User: How does this 93-residue minibinder sit on its target, an amidohydrolase-related domain-containing protein from unclassified Bacteroides?

Target: MKMKIRILWVITLLSFCLINCTRESGHDLTDYVKTIKKVDIHTHVGSDAAWFRDVLDSINLKVCTICTGGTDPERMYKSIDTSKQLLNNYPRYFAWVTTFDLTGRDDPGWTENVINQLREDFSNGAVGVKVWKDIGMKIKNKDGSYIQIDDPMFEPILRFIAEEDKTLIAHLGELTWEACPMM

Starting design: SRSSEKIEELLALAASVRAKSDDNEEAAFLLRILIQIIYKLVENSDLSDEERRRFEEEVERLKEESENLGIYVSSGGTRFRKDDDGEPVIVLG

In silico complex, binder last:
């Protein structure tokens, strides 16, 4: 069926051009490009400026902004707050994916605090959770080995994400793309 | 042609976005996407050989000017998927 999407798109384009040429002279590829939904999931970017939304409308693009800063909580919460505002104000244009705080991982209660943060973010419309390269390439065990995503410390967090039926996004540079629910 | 008119409109839109792109990550993001879309339209639209050559030159110039601002456009990454309702979606990246 994946080949069906490409074939349907091409067939629809050709059929649309042929069928609609007699009904709507002047109708062209421009309308087709505008009607095909586009989603970008590699961006940390979004703006509440009207010119930004006007461009999104011109090409029928919806933006899924992905929060950053799991090793810098001040940046992370700013990213979360911005994403929440964009979704609340402009739900047609934006969706968002949260991340979680790695800085307290050795403290009692860290797991519960992360789960509480994710629960709040999901209640505010986050459609998934991003795991950044910090896990695997930056944060370390006491013995100096890199902490991997399969470390038991993450099991309760990953279980919670799965129980909430949310998307987990990892390896952004090698997109392990899941169907984004906001599509 | 109608395709030609829309490609010109998108080129003008991209030039307007490029003008905002100095120190503006949102503009740079959109500029990359617009350039990718324009290339696809020029490649796939019913254009005369003269029109196609002209538009290819224009979008290539736009890409080069964008690179002078540090904005690099990838040639790959387009994927076809379905949303939760089963509707076709083009994923950019």
């Amino acid at each position: 069926m994946k080949m069906k999407i490409r074939i349907l798109w091409v067939i629809t384009l050709l059929s649309f051009c042929l069928i609609n040429c007699t009904r709507e002279s002047g109708h062209d590829l421009t309308d087709y490009v505008k009607t095909i939904k586009k989603v970008d999931i590699h961006t940390h970017v979004g703006s509440d400026a009207a010119w930004f939304r006007d461009v999104l409308d011109s090409i029928n693009l919806k933006v899924c902004t992905i929060c950053t800063g799991g090793t810098d909580p001040e940046r992370m919460y700013k990213s979360i707050d911005t994403s929440k505002q964009l979704l609340n104000n402009y739900p047609r244009y934006f969706a968002w994916v949260t991340t979680f705080d790695l800085t307290g991982r050795d403290d009692p209660g860290w797991t519960e605090n992360v789960i509480n943060q994710l629960r709040e973010d999901f209640s505010n419309g986050a459609v998934g959770v991003k795991v950044w390269k910090d896990i695997g390439m930056k944060i370390k065990n006491k013995d100096g080995s890199y902490i991997q995503i399969d470390d038991p410390m993450f099991e309760p967090i990953l279980r919670f994400i799965a129980e909430e039926d949310k998307t987990l996004i990892a390896h952004l540079g090698e997109l392990t793309w899941e169907a984004c629910p906001m599509m | 042609s109608r395709s030609s008119e829309k490609i010109e409109e998108l080129l003008a839109l991209a030039a307007s976005v490029r003008a905002k792109s100095d120190d503006n990550e949102e503009a740079a993001f959109l500029l990359r996407i617009l350039i990718q879309i324009i290339y696809k339209l020029v490649e796939n639209s019913d254009l005369s050989d003269e029109e196609r050559r002209r538009f290819e030159e224009e979008v290539e110039r736009l890409k080069e000017e964008s690179e002078n601002l540090g904005i690099y456009v990838s040639s790959g990454g387009t994927r076809f998927r379905k949303d939760d309702d089963g509707e076709p979606v083009i994923v950019l990246g």

Model: All structures and outcomes here are computed predictions, untested by experiment. The binder's second helix lays Phe29, Leu30, Ile33 and Ile37 across a largely hydrophobic surface that includes target Val45, Phe52, Ile59 and Leu61, with the first helix alongside. Binder Ile90 and Leu92, in the second strand, pair backbone to backbone with the target around Val39, and binder Asp83 forms a salt bridge with target Lys37. This design is the first baseline.

User: Does Leu34His + Phe80Arg strengthen the binder's hold?

Model: No, predicted binding gets far weaker. Binder Leu34 rests against target Ile59, while Phe80 has no stable partner. The variant cannot be placed reliably, so contacts offer no explanation, though losing two hydrophobic side chains may unsettle the fold.

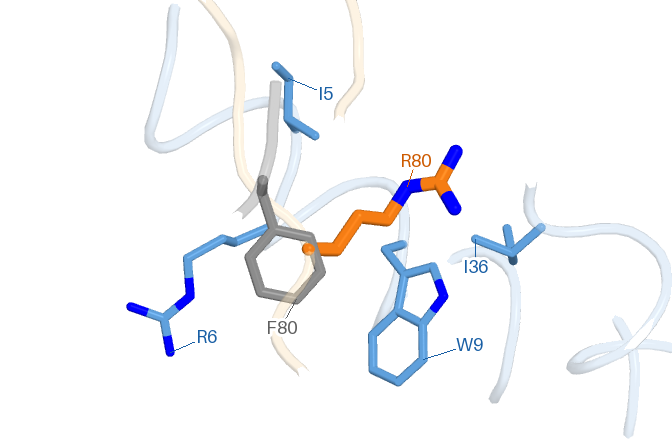
Phe80Arg is overlaid on the earlier pose near target Arg6, Trp9 and Ile36, with the old side chain gray, the new one orange and target residues blue. Dashes in these pictures mark polar contacts in a single prediction; the text goes by what most predictions agree on, which may be fewer bonds.

User: Is Phe29Ile + Ile37Leu tolerated without loss of affinity?

Model: Yes, and predicted affinity even improves greatly, making this the baseline. Binder Ile29 keeps the ring's contacts with target Thr43 and Val45 but gives up Asp40, Phe52 and Val63. Position 37 still meets target Lys38 and Ile59. The binder shifts, and its Glu26 gains hydrogen bonds to the backbone of target Gly46 and Ser47. Less bulk at 29 may let the helix settle better, but neither substitution is tested alone.

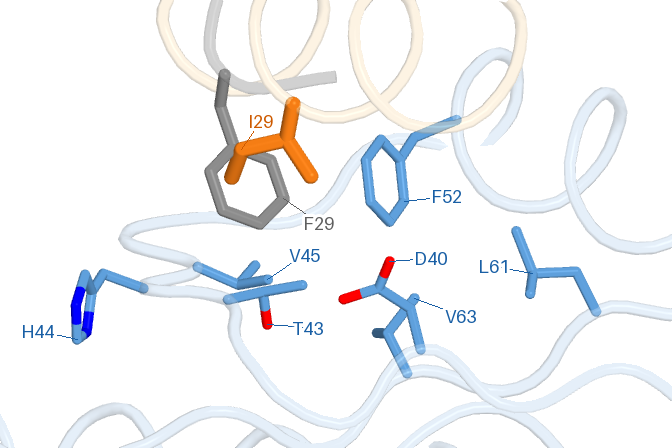
Phe29Ile is shown with target Asp40, Thr43, Val45 and Phe52.

User: Is Glu26Gln + Phe80Tyr neutral for binding?

Model: Yes, it is predicted to be about neutral, and the baseline stays. Binder Gln26 loses those backbone hydrogen bonds but still bonds to target Ser47 and lies against Trp51 and Phe52. Position 80 trades target Ser15, Ile19 and Leu29 for a graze of Thr22. The lost contacts appear replaceable.

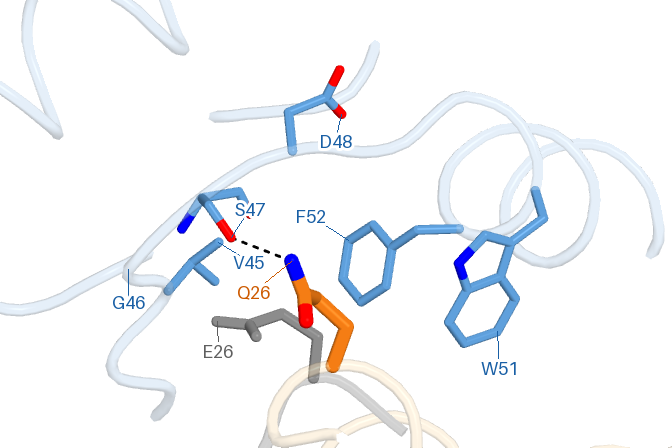
Glu26Gln is shown with target Gly46, Ser47, Trp51 and Phe52.

User: Would Arg32Met + Asn44Asp make the binder better?

Model: Probably not; it looks far worse, with no dependable placement on the target. In the baseline, binder Arg32 forms a salt bridge with target Asp40 and bonds to the His42 backbone, while binder Asn44 touches target Leu29. Methionine can make neither polar interaction, a plausible cause, though aspartate may contribute.

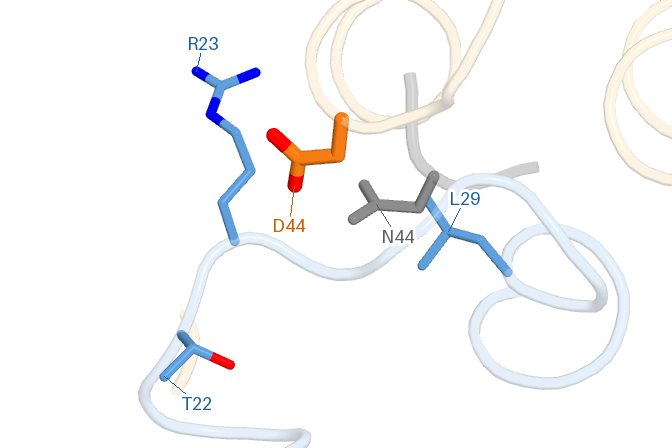
Asn44Asp is shown with target Thr22, Arg23 and Leu29.

User: Does Ser21Ala + Val89Ile strengthen binding?

Model: Yes, modelled binding strengthens, and both substitutions join the baseline. On the binder's second strand, Val89 touches only target Lys37, whereas the larger isoleucine also reaches Lys38 and Val39. Position 21 has no lasting contact either way, but alanine may stabilize the first helix, so either could help.

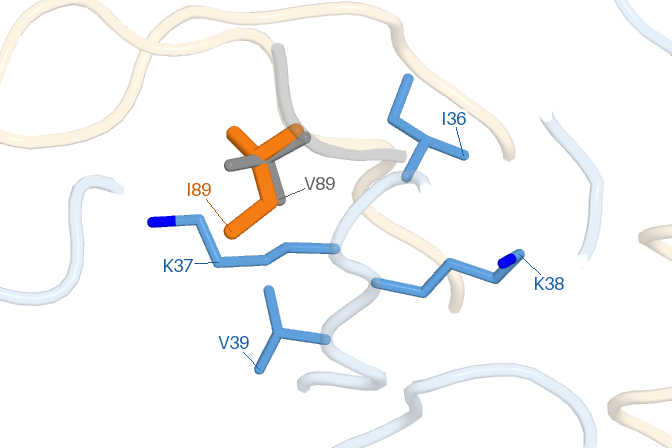
Val89Ile is shown with target Lys37, Lys38 and Val39.

User: Is Arg79Val + Ile90Tyr tolerated without loss of affinity?

Model: No, predicted affinity falls sharply. Binder Ile90 nestles against target Ile36 and Lys38 and pairs with the backbone of Lys37 and Val39. Tyrosine keeps none of this, and the binder moves. Position 79 stays unengaged, suggesting that the bulky ring disrupts strand pairing.

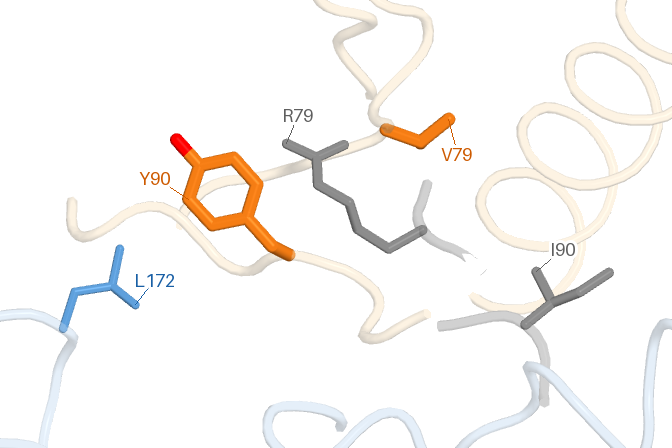
Ile90Tyr + Arg79Val is shown near target Leu172, with the old binder overlaid on the new pose.

User: Is Glu26Tyr + Glu43Lys a neutral change?

Model: No, it is predicted to be highly detrimental. Binder Tyr26 lies against target Val45, Ser47, Trp51 and Phe52 but makes none of glutamate's hydrogen bonds. The tolerated glutamine keeps one to target Ser47, so that bond or a slimmer shape may matter. Position 43 has no steady partner, though its charge reversal could also hurt.

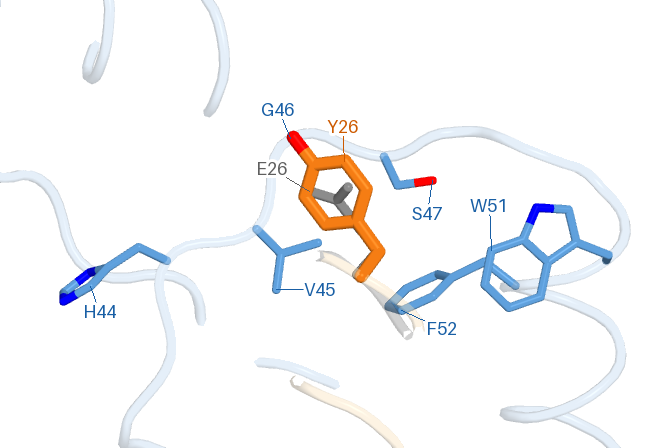
Glu26Tyr is shown with target Val45, Ser47, Trp51 and Phe52.

User: Would Glu26Asn + Gly93Ser make the binder better?

Model: Probably not; it looks unchanged and is not kept. Binder Asn26 retains a hydrogen bond to the backbone of target Ser47 and touches Trp51 and Phe52, again suggesting that an amide suffices. At the binder's end, position 93 exchanges a backbone hydrogen bond to target Asp40 for contact with Ile41.

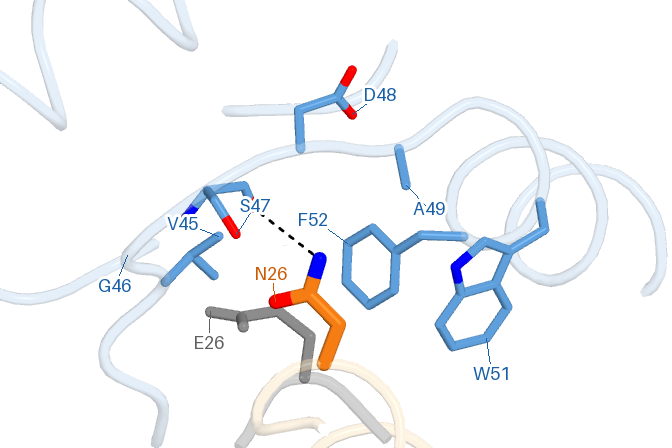
Glu26Asn is shown with target Ser47, Trp51 and Phe52.

User: Does Asn44Glu + Arg81Asp tighten the hold?

Model: No, predicted binding stays roughly where it is, as does the baseline. Neither original residue engages the target steadily in this baseline. Binder Glu44 only brushes target Arg23 and Gly26, and binder Asp81 finds no partner, consistent with peripheral positions.

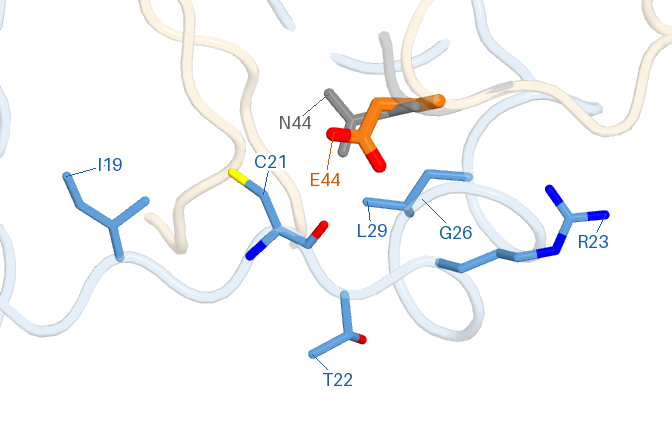
Asn44Glu is shown with target Arg23, Gly26 and Leu29.

User: Is Leu37Asp + Ser45His tolerated?

Model: No, much of the predicted affinity is lost. Binder Leu37 leans on target Lys38; aspartate meets Val33 instead as the binder shifts. Loop position 45 loses a faint contact with target Thr30. Leucine probably suits the lysine's hydrocarbon stem, so a nearby positive charge need not invite an acid.

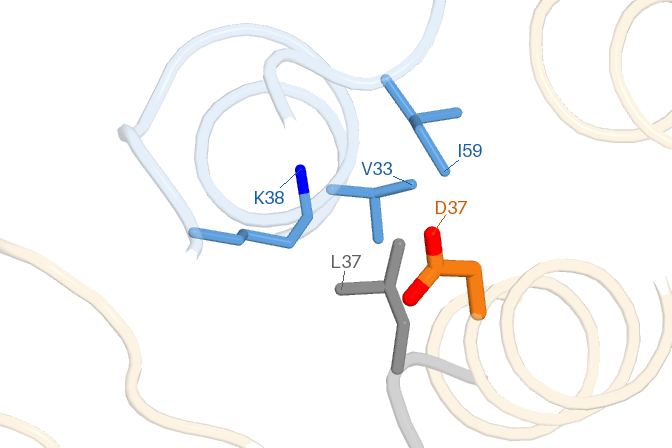
Leu37Asp is shown with target Val33, Lys38 and Ile59.

User: Is Ile33Pro + Arg81Ala neutral for binding?

Model: No, the prediction is much worse. Binder Pro33 touches target Asp40 and Leu61 just as isoleucine does, and position 81 remains unengaged, so their contacts do not explain it. Proline may distort the second helix, where Ile29 loses target Thr43.

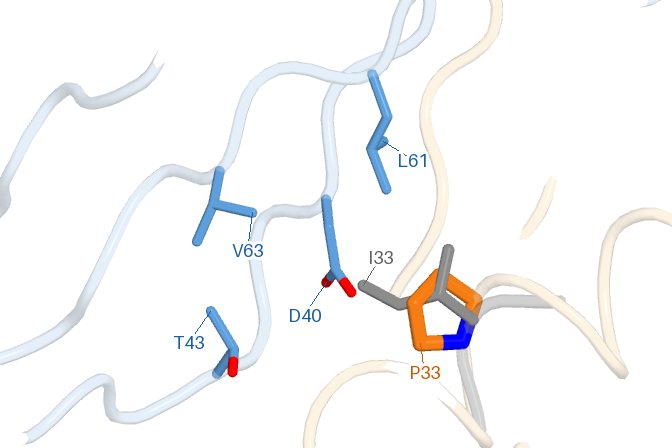
Ile33Pro is shown with target Asp40, Thr43, Leu61 and Val63.

User: Would Arg79Met + Ile89Arg improve the binder?

Model: Probably not; it looks far worse. Binder Arg89 keeps contact with target Lys37 and Val39 but loses Lys38, and brings a positive charge close to Lys37. Binder Met79 gains target Val10, and the pose changes. Repulsion is a likely cause, though not isolated.

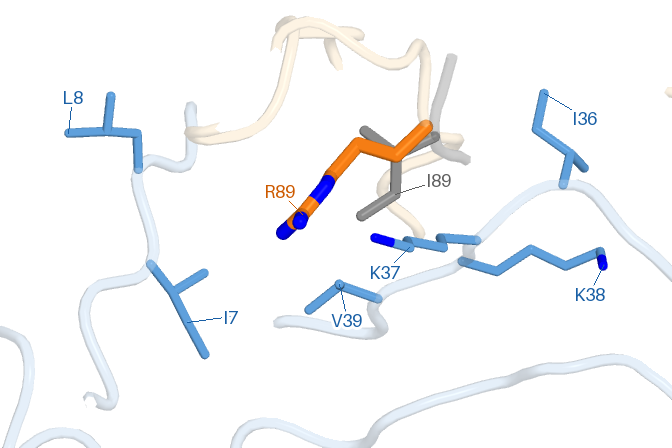
Ile89Arg is shown with target Lys37, Lys38 and Val39.

User: Does Leu13Tyr + Leu30Val strengthen binding?

Model: No, computed binding gets weaker. Binder Leu13 sits against target Val55, which tyrosine only skims. Binder Val30 keeps leucine's partners, target Trp51, Phe52 and Val55, but the binder shifts and its Glu9 loses a salt bridge with target Lys34. Either size change could spoil the fit on this hydrophobic patch.

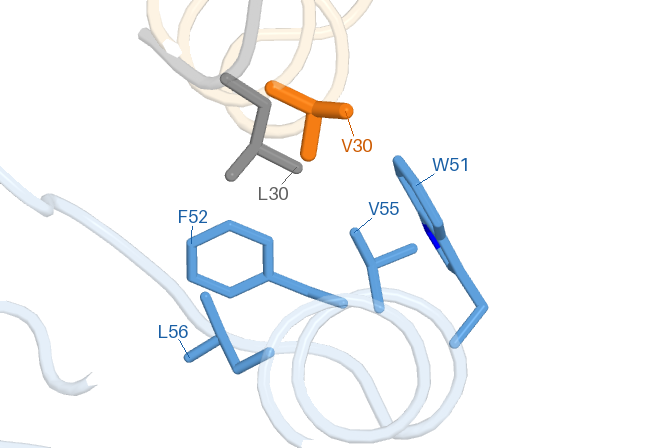
Leu30Val is shown with target Trp51, Phe52 and Val55.

User: Is Arg32Pro + Leu34Gly tolerated without loss of affinity?

Model: No, expected affinity drops steeply. Position 32 loses its bonds to target Asp40 and His42, and position 34 its light touch on target Ile59. The binder moves, and its Glu26 loses its bonds to the target backbone. Proline and glycine both disfavor helices, which probably compounds the damage.

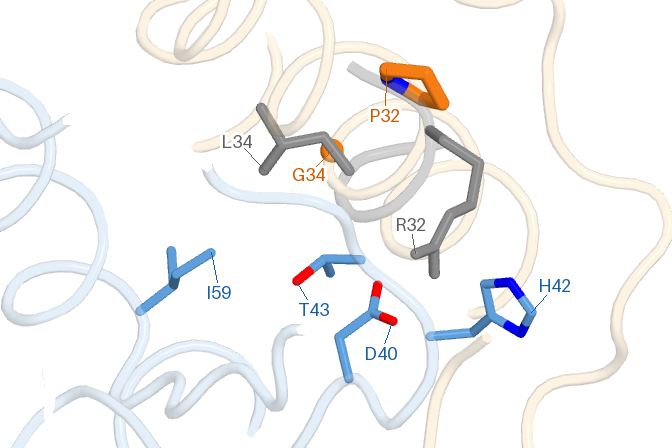
Arg32Pro + Leu34Gly is shown with target Asp40, His42 and Ile59.

User: Is Arg81Ala + Asp84Lys a neutral change?

Model: Yes, it is predicted to be neutral, so the baseline stands. Neither position holds the target before or after. This points to proline as the likely problem in the Ile33Pro + Arg81Ala trial.

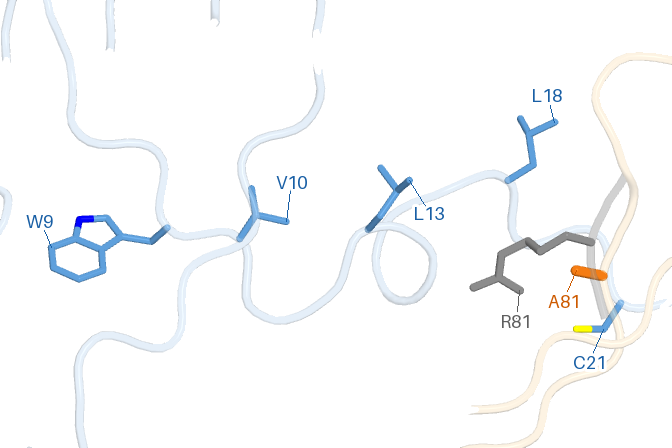
Arg81Ala is shown with target Trp9, Val10 and Leu13.

User: Would Ile29Val + Asp84Glu make the binder better?

Model: Probably not; it looks worse. Binder Ile29 presses on target Thr43 and Val45, whereas valine only grazes them and His44, and the pose shifts. Position 84 stays free of the target, so valine's shorter reach is the likelier cause.

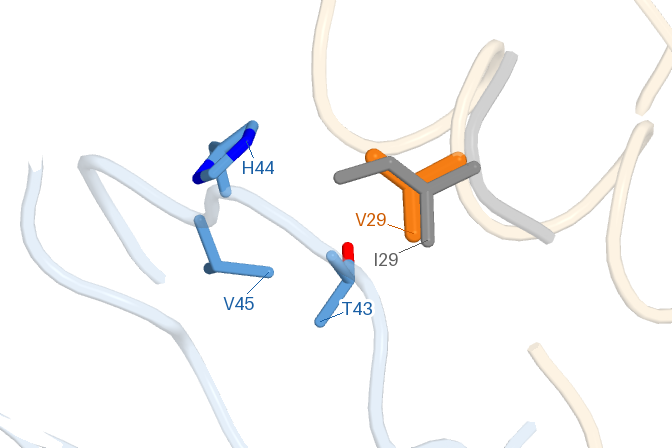
Ile29Val is shown with target Thr43, His44 and Val45.

User: Does Asp83Glu + Asp84Tyr strengthen the hold?

Model: No, predicted binding weakens. Binder Glu83 loses aspartate's salt bridge with target Lys37 despite having the same charge, suggesting that length matters. Binder Tyr84 gains a hydrogen bond to the backbone of target Cys180 and contact with Met183, without a net benefit.

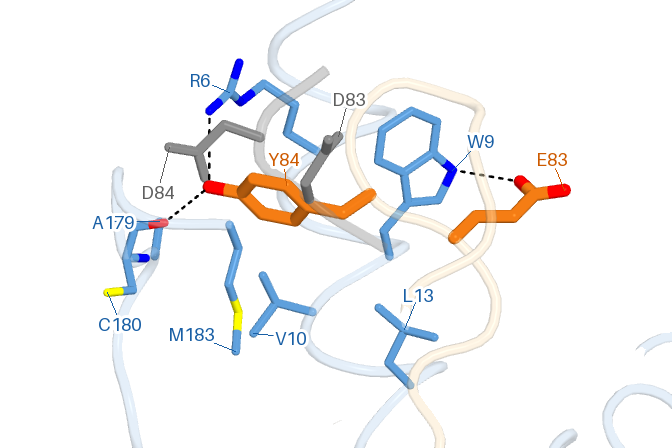
Asp83Glu + Asp84Tyr is shown near target Cys180 and Met183, with the old binder overlaid on the new pose.

User: Is Arg81Tyr + Lys82Gln tolerated without loss of affinity?

Model: No, modelled affinity is lost. Neither first-strand position has a steady target contact before or after, so the cause is unclear. Elsewhere contacts rearrange, with binder Glu9 losing target Lys34 and binder Leu37 gaining target Ile59.

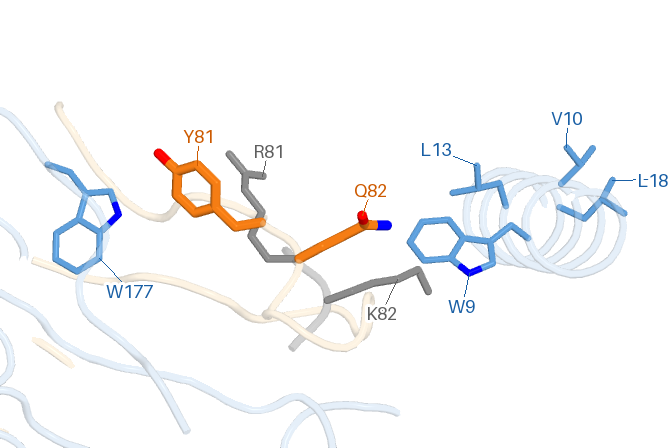
Arg81Tyr + Lys82Gln is shown with target Trp9, Leu13 and Trp177.

User: Which design comes out best?

Model: The one carrying Ser21Ala + Phe29Ile + Ile37Leu + Val89Ile, predicted to be far better than the start, with a confidently modelled interface.

Final design: SRSSEKIEELLALAASVRAKADDNEEAAILLRILIQLIYKLVENSDLSDEERRRFEEEVERLKEESENLGIYVSSGGTRFRKDDDGEPIIVLG

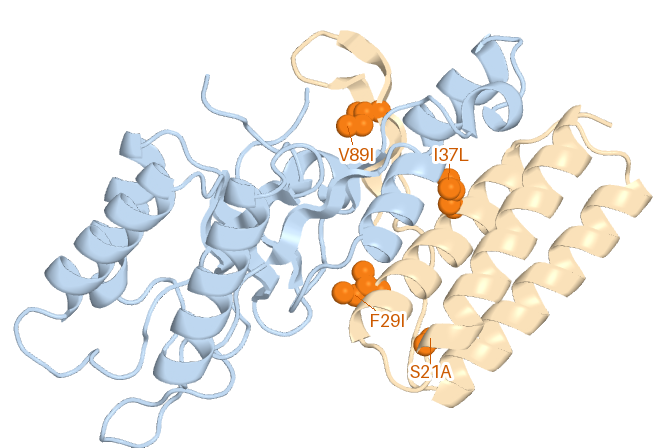
The final complex shows the target in pale blue and the binder in pale orange, with side chains that differ from the start as orange spheres.

User: What does this target want from a binder?

Model: Substitutions come in pairs here, so individual preferences are inferred. The predictions favor an intact second helix with well-sized aliphatic side chains: isoleucine at 29 against target Thr43 and Val45, leucine at 30 against target Trp51 and Phe52, and Ile33 and Leu37 further along the binder, supported by its Leu13. They also favor arginine at 32 for target Asp40, aspartate at 83 for target Lys37, and glutamate or an amide at 26 to hydrogen-bond with target Ser47. The binder's second strand fares best with isoleucines at 89 and 90 and its backbone paired with target Lys37, Val39 and Ile41.

The predictions disfavor proline or glycine within the second helix, tyrosine at binder positions 26 or 90, aspartate at 37, and a positive charge at 89 beside target Lys37.